# Editing a minibinder against a bacterial putative signal transducing protein

The target is a putative signal transducing protein from bacteria.

Target sequence: MEKNWIKIFETGDFFRAEMIRQALAEHEIDAVIINKQDSIVHMGPVELFTHENEAAAAQQVIEEMTEEI

Starting binder: MSKRKRRLWKKLGKRNGEMLIEISERAEKGGKEEAEKEVKSLFNLVKQYPRLKRNFLKYVRKNLHKIGKKLKRVIKEELKILA

Co-folded model of the target and the binder:
């Protein structure tokens, strides 16, 4: 049975999306990256998705990381 | 900063250092131009987070011998700028 995946973050930088995915994994939140960037011209978003029931927790992790900038 | 947050940033720094090594290994097999762009993007990310930067630098300096010939000069220059 497929759970609803919702987009919680979007960036032009694959490495930022991957770092956030790893931070979510440390908080035991599953996340999936969908890289819509064109491989030749590197244009387009890198999107991060979580299950809907984890989205609020995931957004808080991302917010806390942004505060560390 | 809490102990849990310090552990998080330590792990992220190590993982980003491992990703740098992976990029270097791929460059040895071809695609140096793309790999160089990835290196610069990764360093740009790392410098935005002081705790990520510190842990990343520690890991990469200890593991510099794993960096292949094709990207070693570029990576050494980026490390110098980042430090």
């Amino acid at each position: 049975m497929e759970k609803n995946w919702i987009k919680i973050f979007e960036t032009g930088d694959f490495f930022r999306a991957e770092m956030i995915r790893q931070a979510l994994a440390e908080h035991e939140i599953d996340a999936v990256i969908i890289n819509k960037q064109d491989s030749i011209v590197h244009m387009g978003p890198v999107e991060l998705f979580t299950h809907e029931n984890e989205a609020a927790a995931a957004q808080q992790v991302i917010e806390e990381m942004t505060e560390e900038i | 900063m809490s102990k849990r947050k310090r552990r998080l940033w330590k792990k992220l720094g190590k993982r980003n250092g491992e990703m740098l090594i992976e990029i270097s290994e791929r460059a040895e097999k071809g695609g140096k131009e793309e790999a160089e762009k990835e290196v610069k993007s990764l360093f740009n990310l790392v410098k935005q987070y002081p705790r990520l930067k510190r842990n990343f630098l520690k890991y990469v300096r200890k593991n510099l011998h794993k960096i292949g010939k094709k990207l070693k000069r570029v990576i050494k220059e980026e490390l110098k700028i980042l430090a």

All structures and changes in binding described here come from prediction, not measurement.

## K11Y, E38S, L42Y and L52A

This candidate is predicted to bind far more weakly than the starting design, and it cannot be placed reliably on the target. Binder Lys11 had formed a salt bridge with target Glu26, which tyrosine cannot replace, while binder Glu38 and Leu42 had rested against target Phe15. No single edit can be blamed.

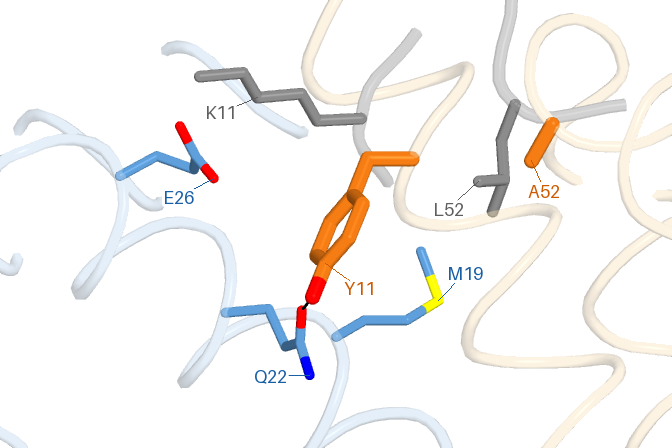
K11Y and L52A near target Met19, Gln22 and Glu26, with old side chains gray, new ones orange and target residues blue. The close-ups each come from a single predicted structure, whose polar contacts are dashed; some don't hold up in repeat predictions, and the text doesn't count them.

## K11A, L12T, E34D and L42V

Computed binding drops sharply, again without a dependable pose. Every replacement is shorter, so the binder may no longer reach its partners: target Met19, Gln22 and Ala23 from position 12, and target His42 from position 34. The starting design remains the current lead.

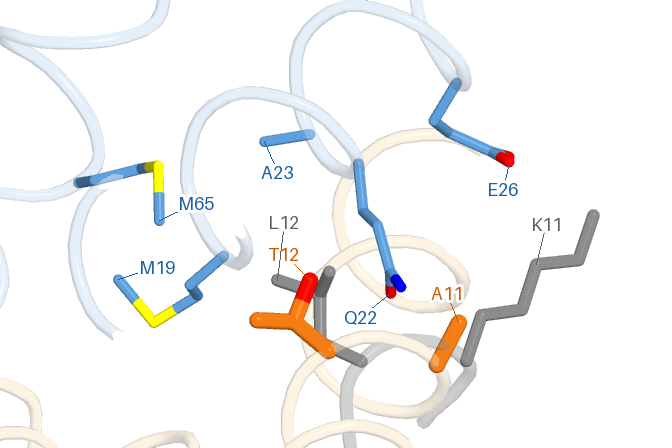
L12T and K11A beside target Met19, Gln22, Ala23 and Glu26.

## W9M, E38Q and Q48N

These edits are predicted to impair binding severely. Binder Met9 still meets target Met65 and Glu68, though it offers less surface than the tryptophan ring. Binder Asn48 trades a hydrogen bond to target Arg16 for contact with target Ile69. Such modest changes hardly explain so large a loss.

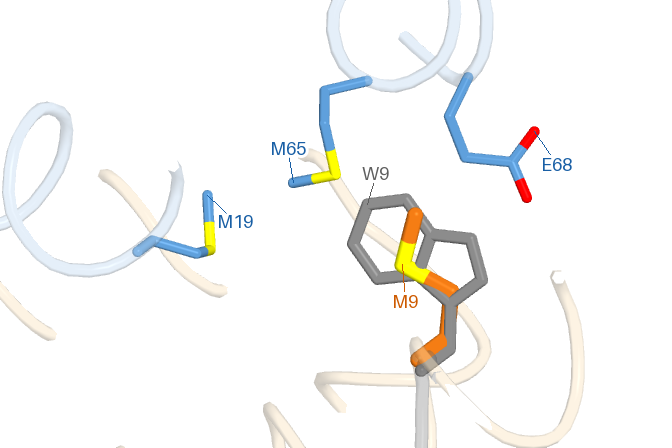
W9M with target Met19, Met65 and Glu68.

## K3E, N16L and L42M

Predicted binding is improved, and this candidate becomes the current lead. Binder Asn16 only grazed target Met19, whereas Leu16 lies against target Phe15, a ring that binder Met42 also touches. Binder Glu3 stays off the interface, and Lys5 gains a salt bridge to target Glu68. Better nonpolar cover for the ring is a plausible reason, though no edit is isolated.

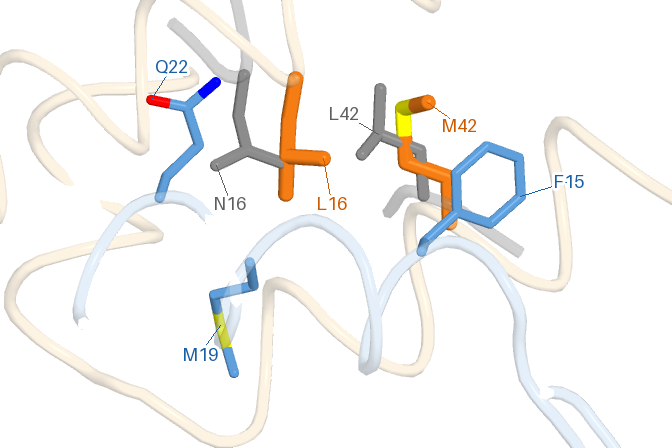
L42M and N16L around target Phe15, Met19 and Gln22.

## K11L, L16D and Y49R

The result is expected to be a far weaker binder, with no trustworthy pose. The binder gives up its salt bridge to target Glu26 and puts a carboxylate where leucine covered target Phe15. Binder Tyr49 had hydrogen-bonded to target Arg16, which an arginine might instead repel.

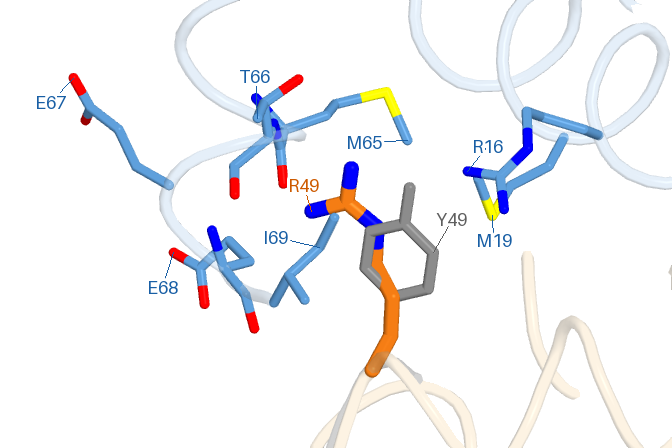
Y49R, laid onto the earlier design's pose, near target Arg16, Met19, Glu68 and Ile69.

## L12F, E38L and S41I

Computed binding falls steeply, and the complex cannot be modelled with confidence. Binder Leu12 had fitted against target Met19 and Gln22, and binder Glu38 and Ser41 had flanked target Phe15. Even around these largely greasy partners, added hydrophobicity does not suffice, perhaps because the shapes fit poorly.

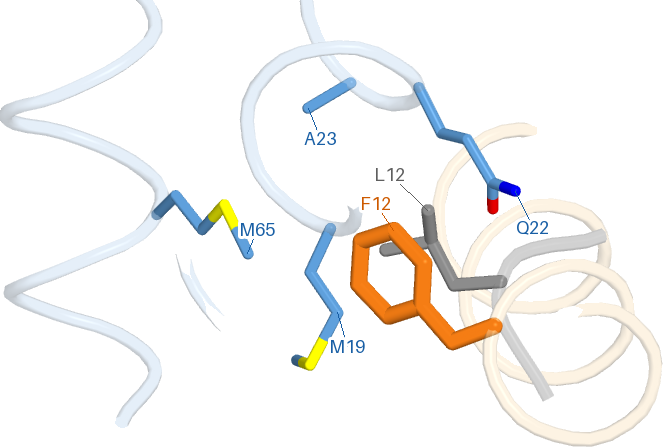
L12F among target Met19, Gln22, Ala23 and Met65.

## L8I, Q48M and Y49D

Predicted binding is reduced. Binder Met48 and Asp49 both disengage, giving up the hydrogen bonds to target Arg16 and the tyrosine's contacts with target Met19, Glu68 and Ile69. Binder Ile8 keeps target Glu26 but loses Ala23. Aspartate is probably too short and polar to stand in for the ring.

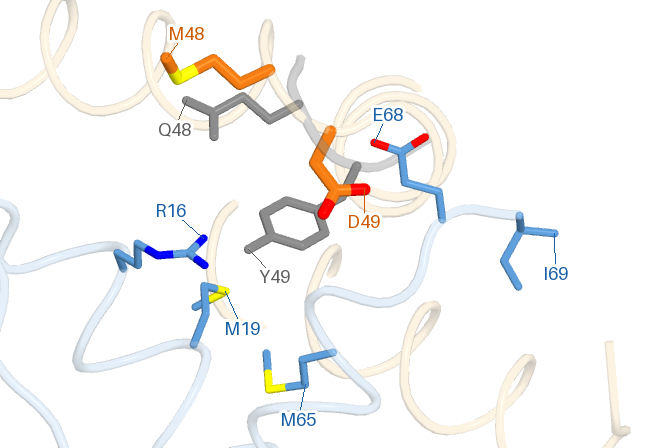
Y49D and Q48M near target Arg16, Met19, Glu68 and Ile69.

## L45F, Q48E and Y49F

This candidate is expected to be a weaker binder than the current lead. Binder Phe45 adds target Asp13 to the leucine's contacts, and binder Glu48 forms a salt bridge with target Arg16. However, binder Phe49 retains only target Ile69, while binder Glu38 and Ser41 leave target Phe15. Those losses may outweigh the gains.

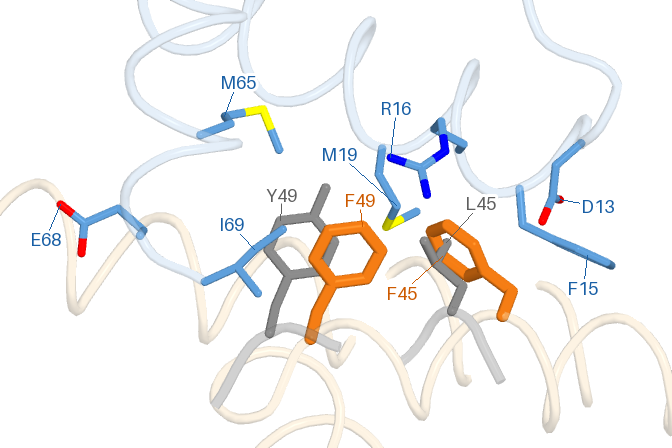
L45F and Y49F with target Asp13, Phe15, Arg16, Met19 and Ile69.

## L12M, E34K and M42I

A large fall in binding is predicted. Binder Met12 shifts from target Gln22 toward Met65, and binder Lys34 touches target His42 without the glutamate's hydrogen bond. Binder Ile42 stays on target Phe15, but binder Leu16 slips off it, suggesting that the fit around this ring is easily disturbed.

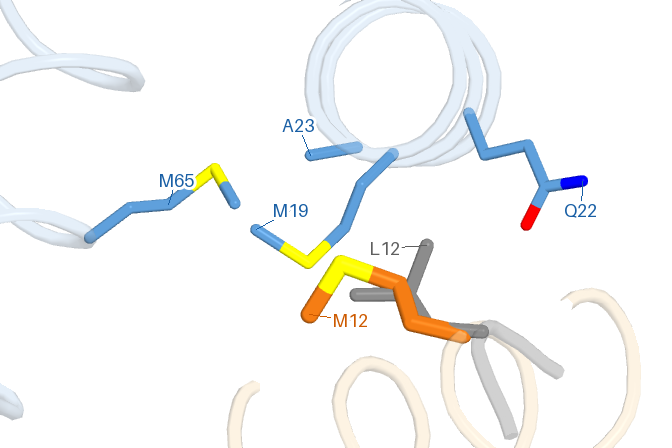
L12M beside target Met19, Gln22, Ala23 and Met65.

## S41Q, M42L and L45F

Computed binding goes down substantially. Binder Gln41 only brushes target Phe15, although Leu42 and Phe45 keep their predecessors' partners. On the first helix, binder Leu8, Trp9 and Arg15 lose target Glu26, Glu68 and Gln22, respectively, so the cost may lie partly away from the edits.

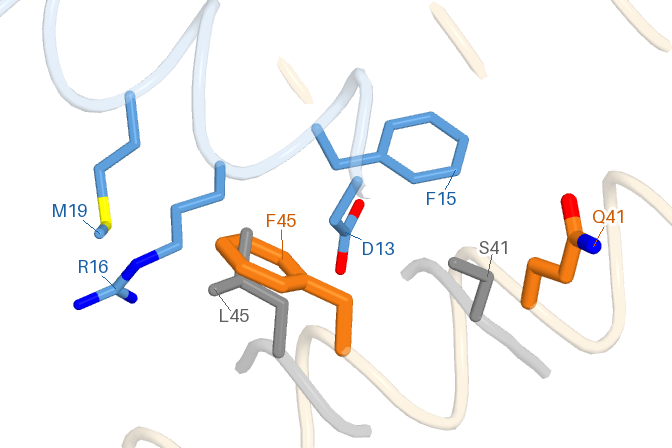
L45F and S41Q near target Asp13, Phe15, Arg16 and Met19.

## L12T, E34Q and Q48D

Together these edits are predicted to impair binding. Binder Thr12 still reaches target Met19 and Gln22, and binder Gln34 keeps the hydrogen bond to target His42. Binder Asp48 scarcely reaches target Arg16, despite their opposite charges. That lost hydrogen bond and threonine's smaller nonpolar surface could each contribute.

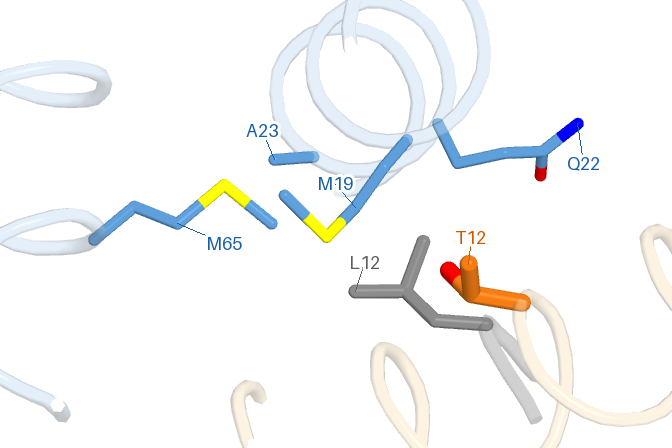
L12T with target Met19, Gln22, Ala23 and Met65.

## L45E, Q48R and Y49D

Predicted binding is greatly reduced. Binder Glu45 makes a salt bridge with target Arg16, but it abandons target Met19 and sits near the like charge of target Asp13. Binder Arg48 brings its positive charge close to target Arg16, and binder Asp49 makes no lasting contact. One ion pair apparently cannot offset the repulsion and lost packing.

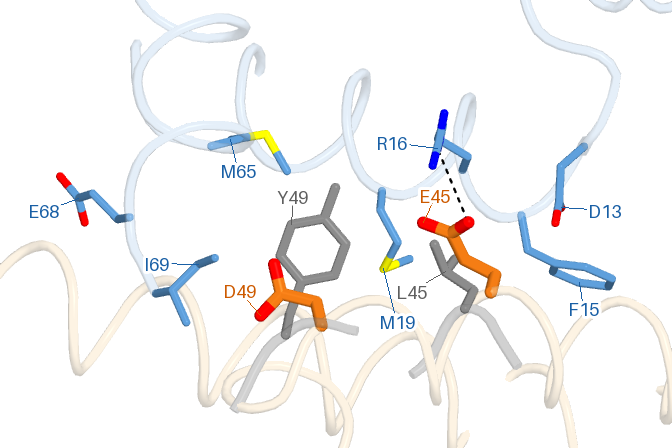
L45E and Y49D near target Asp13, Arg16, Met19 and Ile69.

## R4Y, L8F, K11R and E38L

This combination is expected to be a much weaker binder. Binder Tyr4 adds target Glu26, Phe8 spreads onto target Met19, Gln22 and Met65, and Arg11 preserves the salt bridge. Further along the helix, binder Leu12, Met19 and Ile23 lose target Gln22, Glu18 and Phe15, respectively. The new rings may be levering the helix out of place.

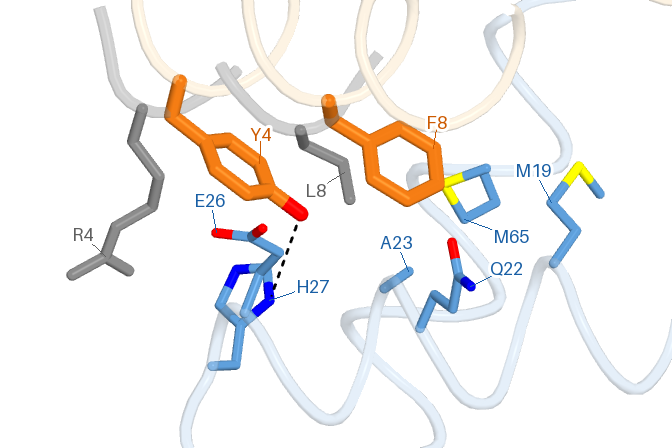
L8F and R4Y against target Met19, Gln22, Glu26, His27 and Met65.

## S41H, L45F, Y49F and R73N

Computed binding goes up, making this the current lead. Binder His41 hydrogen-bonds to target Asp13 while touching Phe15, and binder Phe45 spans target Asp13, Phe15, Arg16 and Met19. Binder Phe49 holds target Glu68 and Ile69, and Asn73 lies off the interface. The hydrogen bonds from binder positions 48 and 49 to target Arg16 both disappear.

The same phenylalanines accompanied a predicted loss when combined with Q48E. Histidine may supply what was missing, but the absence of Glu48 or the presence of Asn73 could also matter.

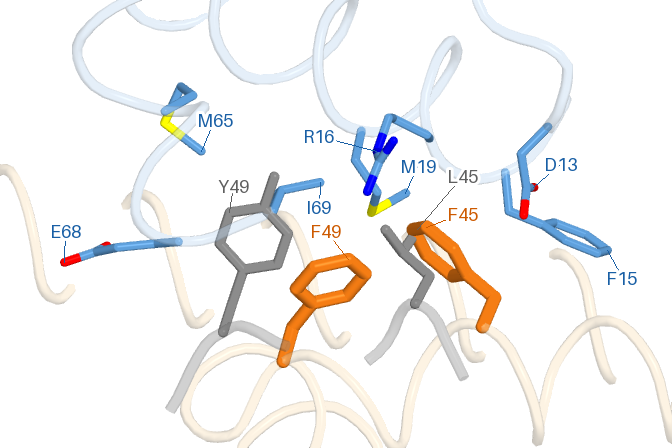
L45F and Y49F among target Asp13, Phe15, Arg16, Met19, Glu68 and Ile69.

## K10R, K37W and R51N

This candidate is predicted to improve binding and takes over as the current lead. Binder Lys37 had no steady partner, but Trp37 lies against target His42, to which binder Glu34 regains its hydrogen bond. Binder Arg10 stays clear of the target. Salt bridges are lost from binder position 51 to target Glu68 and from binder Lys11 to target Glu26, so the new ring contact is a likely, though unproven, source of the gain.

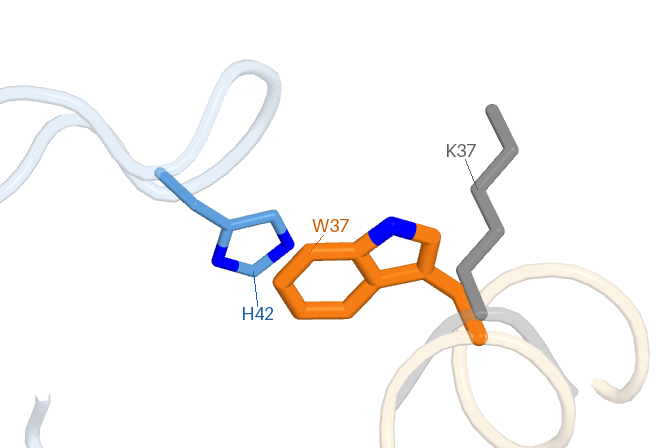
K37W next to target His42.

## M19H, E38I, M42W and F45K

Predicted binding is drastically reduced, and no reliable pose emerges. Binder Met19 had covered target Phe14, Phe15 and Glu18, and histidine is more polar and less pliable. Binder Trp42 may crowd target Phe15, while binder Lys45 replaces a broad nonpolar contact with a positive charge near target Arg16.

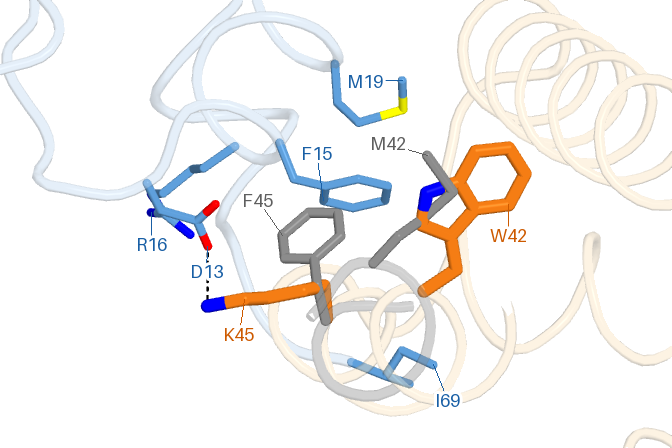
F45K and M42W near target Asp13, Phe15, Arg16, Met19 and Ile69.

## L12K, E34V and F49Y

Computed binding goes down heavily, leaving the pose uncertain and the current lead in place. Binder Lys12 puts a charge where leucine met target Met19, Gln22 and Ala23, and binder Val34 cannot hydrogen-bond to target His42. Tyrosine at binder position 49 was tolerated in earlier leads, so the other edits are the likelier causes.

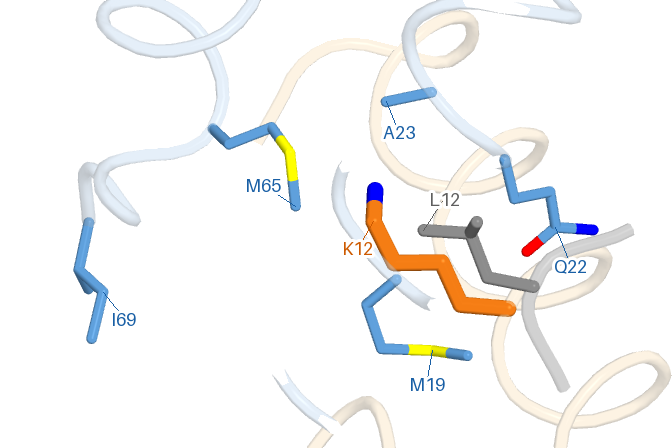
L12K among target Met19, Gln22, Ala23 and Met65.

## What the target wants from a binder

The best design carries K3E, K10R, N16L, K37W, S41H, L42M, L45F, Y49F, R51N and R73N. It has a confidently modelled interface and is predicted to bind far better than the starting design.

Final binder: MSERKRRLWRKLGKRLGEMLIEISERAEKGGKEEAEWEVKHMFNFVKQFPNLKRNFLKYVRKNLHKIGKKLKNVIKEELKILA

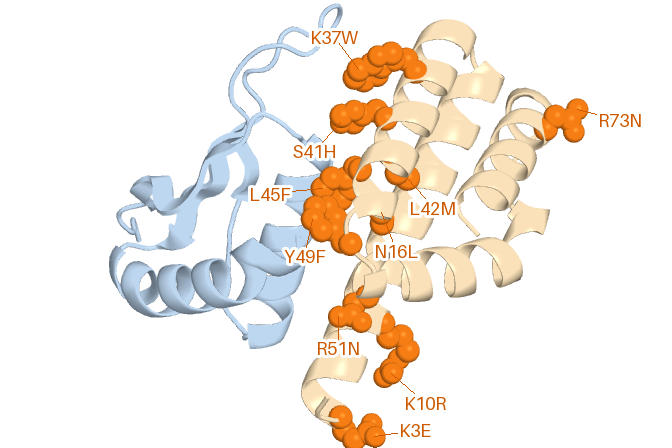
The final complex, with the target pale blue, the binder pale orange and side chains that differ from the start as orange spheres.

The predictions favor close nonpolar cover over target Phe15 and Met19, supplied by binder Leu12, Leu16, Met19, Ile23, Met42 and Phe45. Every candidate that replaces Leu12, or Met42 once it is installed, fares worse, although always alongside other edits. Binder Leu8, Trp9 and Phe49 extend this cover across target Met65, Glu68 and Ile69.

At the edges, the predictions favor side chains that pair packing with well-placed polar groups: binder His41 at target Asp13 and Phe15, and binder Glu34 and Trp37 at target His42. Binder Lys5 and Arg15 form salt bridges with target Glu68 and Glu18. Hydrogen bonds to target Arg16 appear dispensable.

The predictions disfavor charges at binder positions 12, 16, 45 and 49, like charges beside target Asp13 or Arg16, and extra bulk at binder positions 8, 12 and 42. Since edits always come in groups, these preferences remain inferences.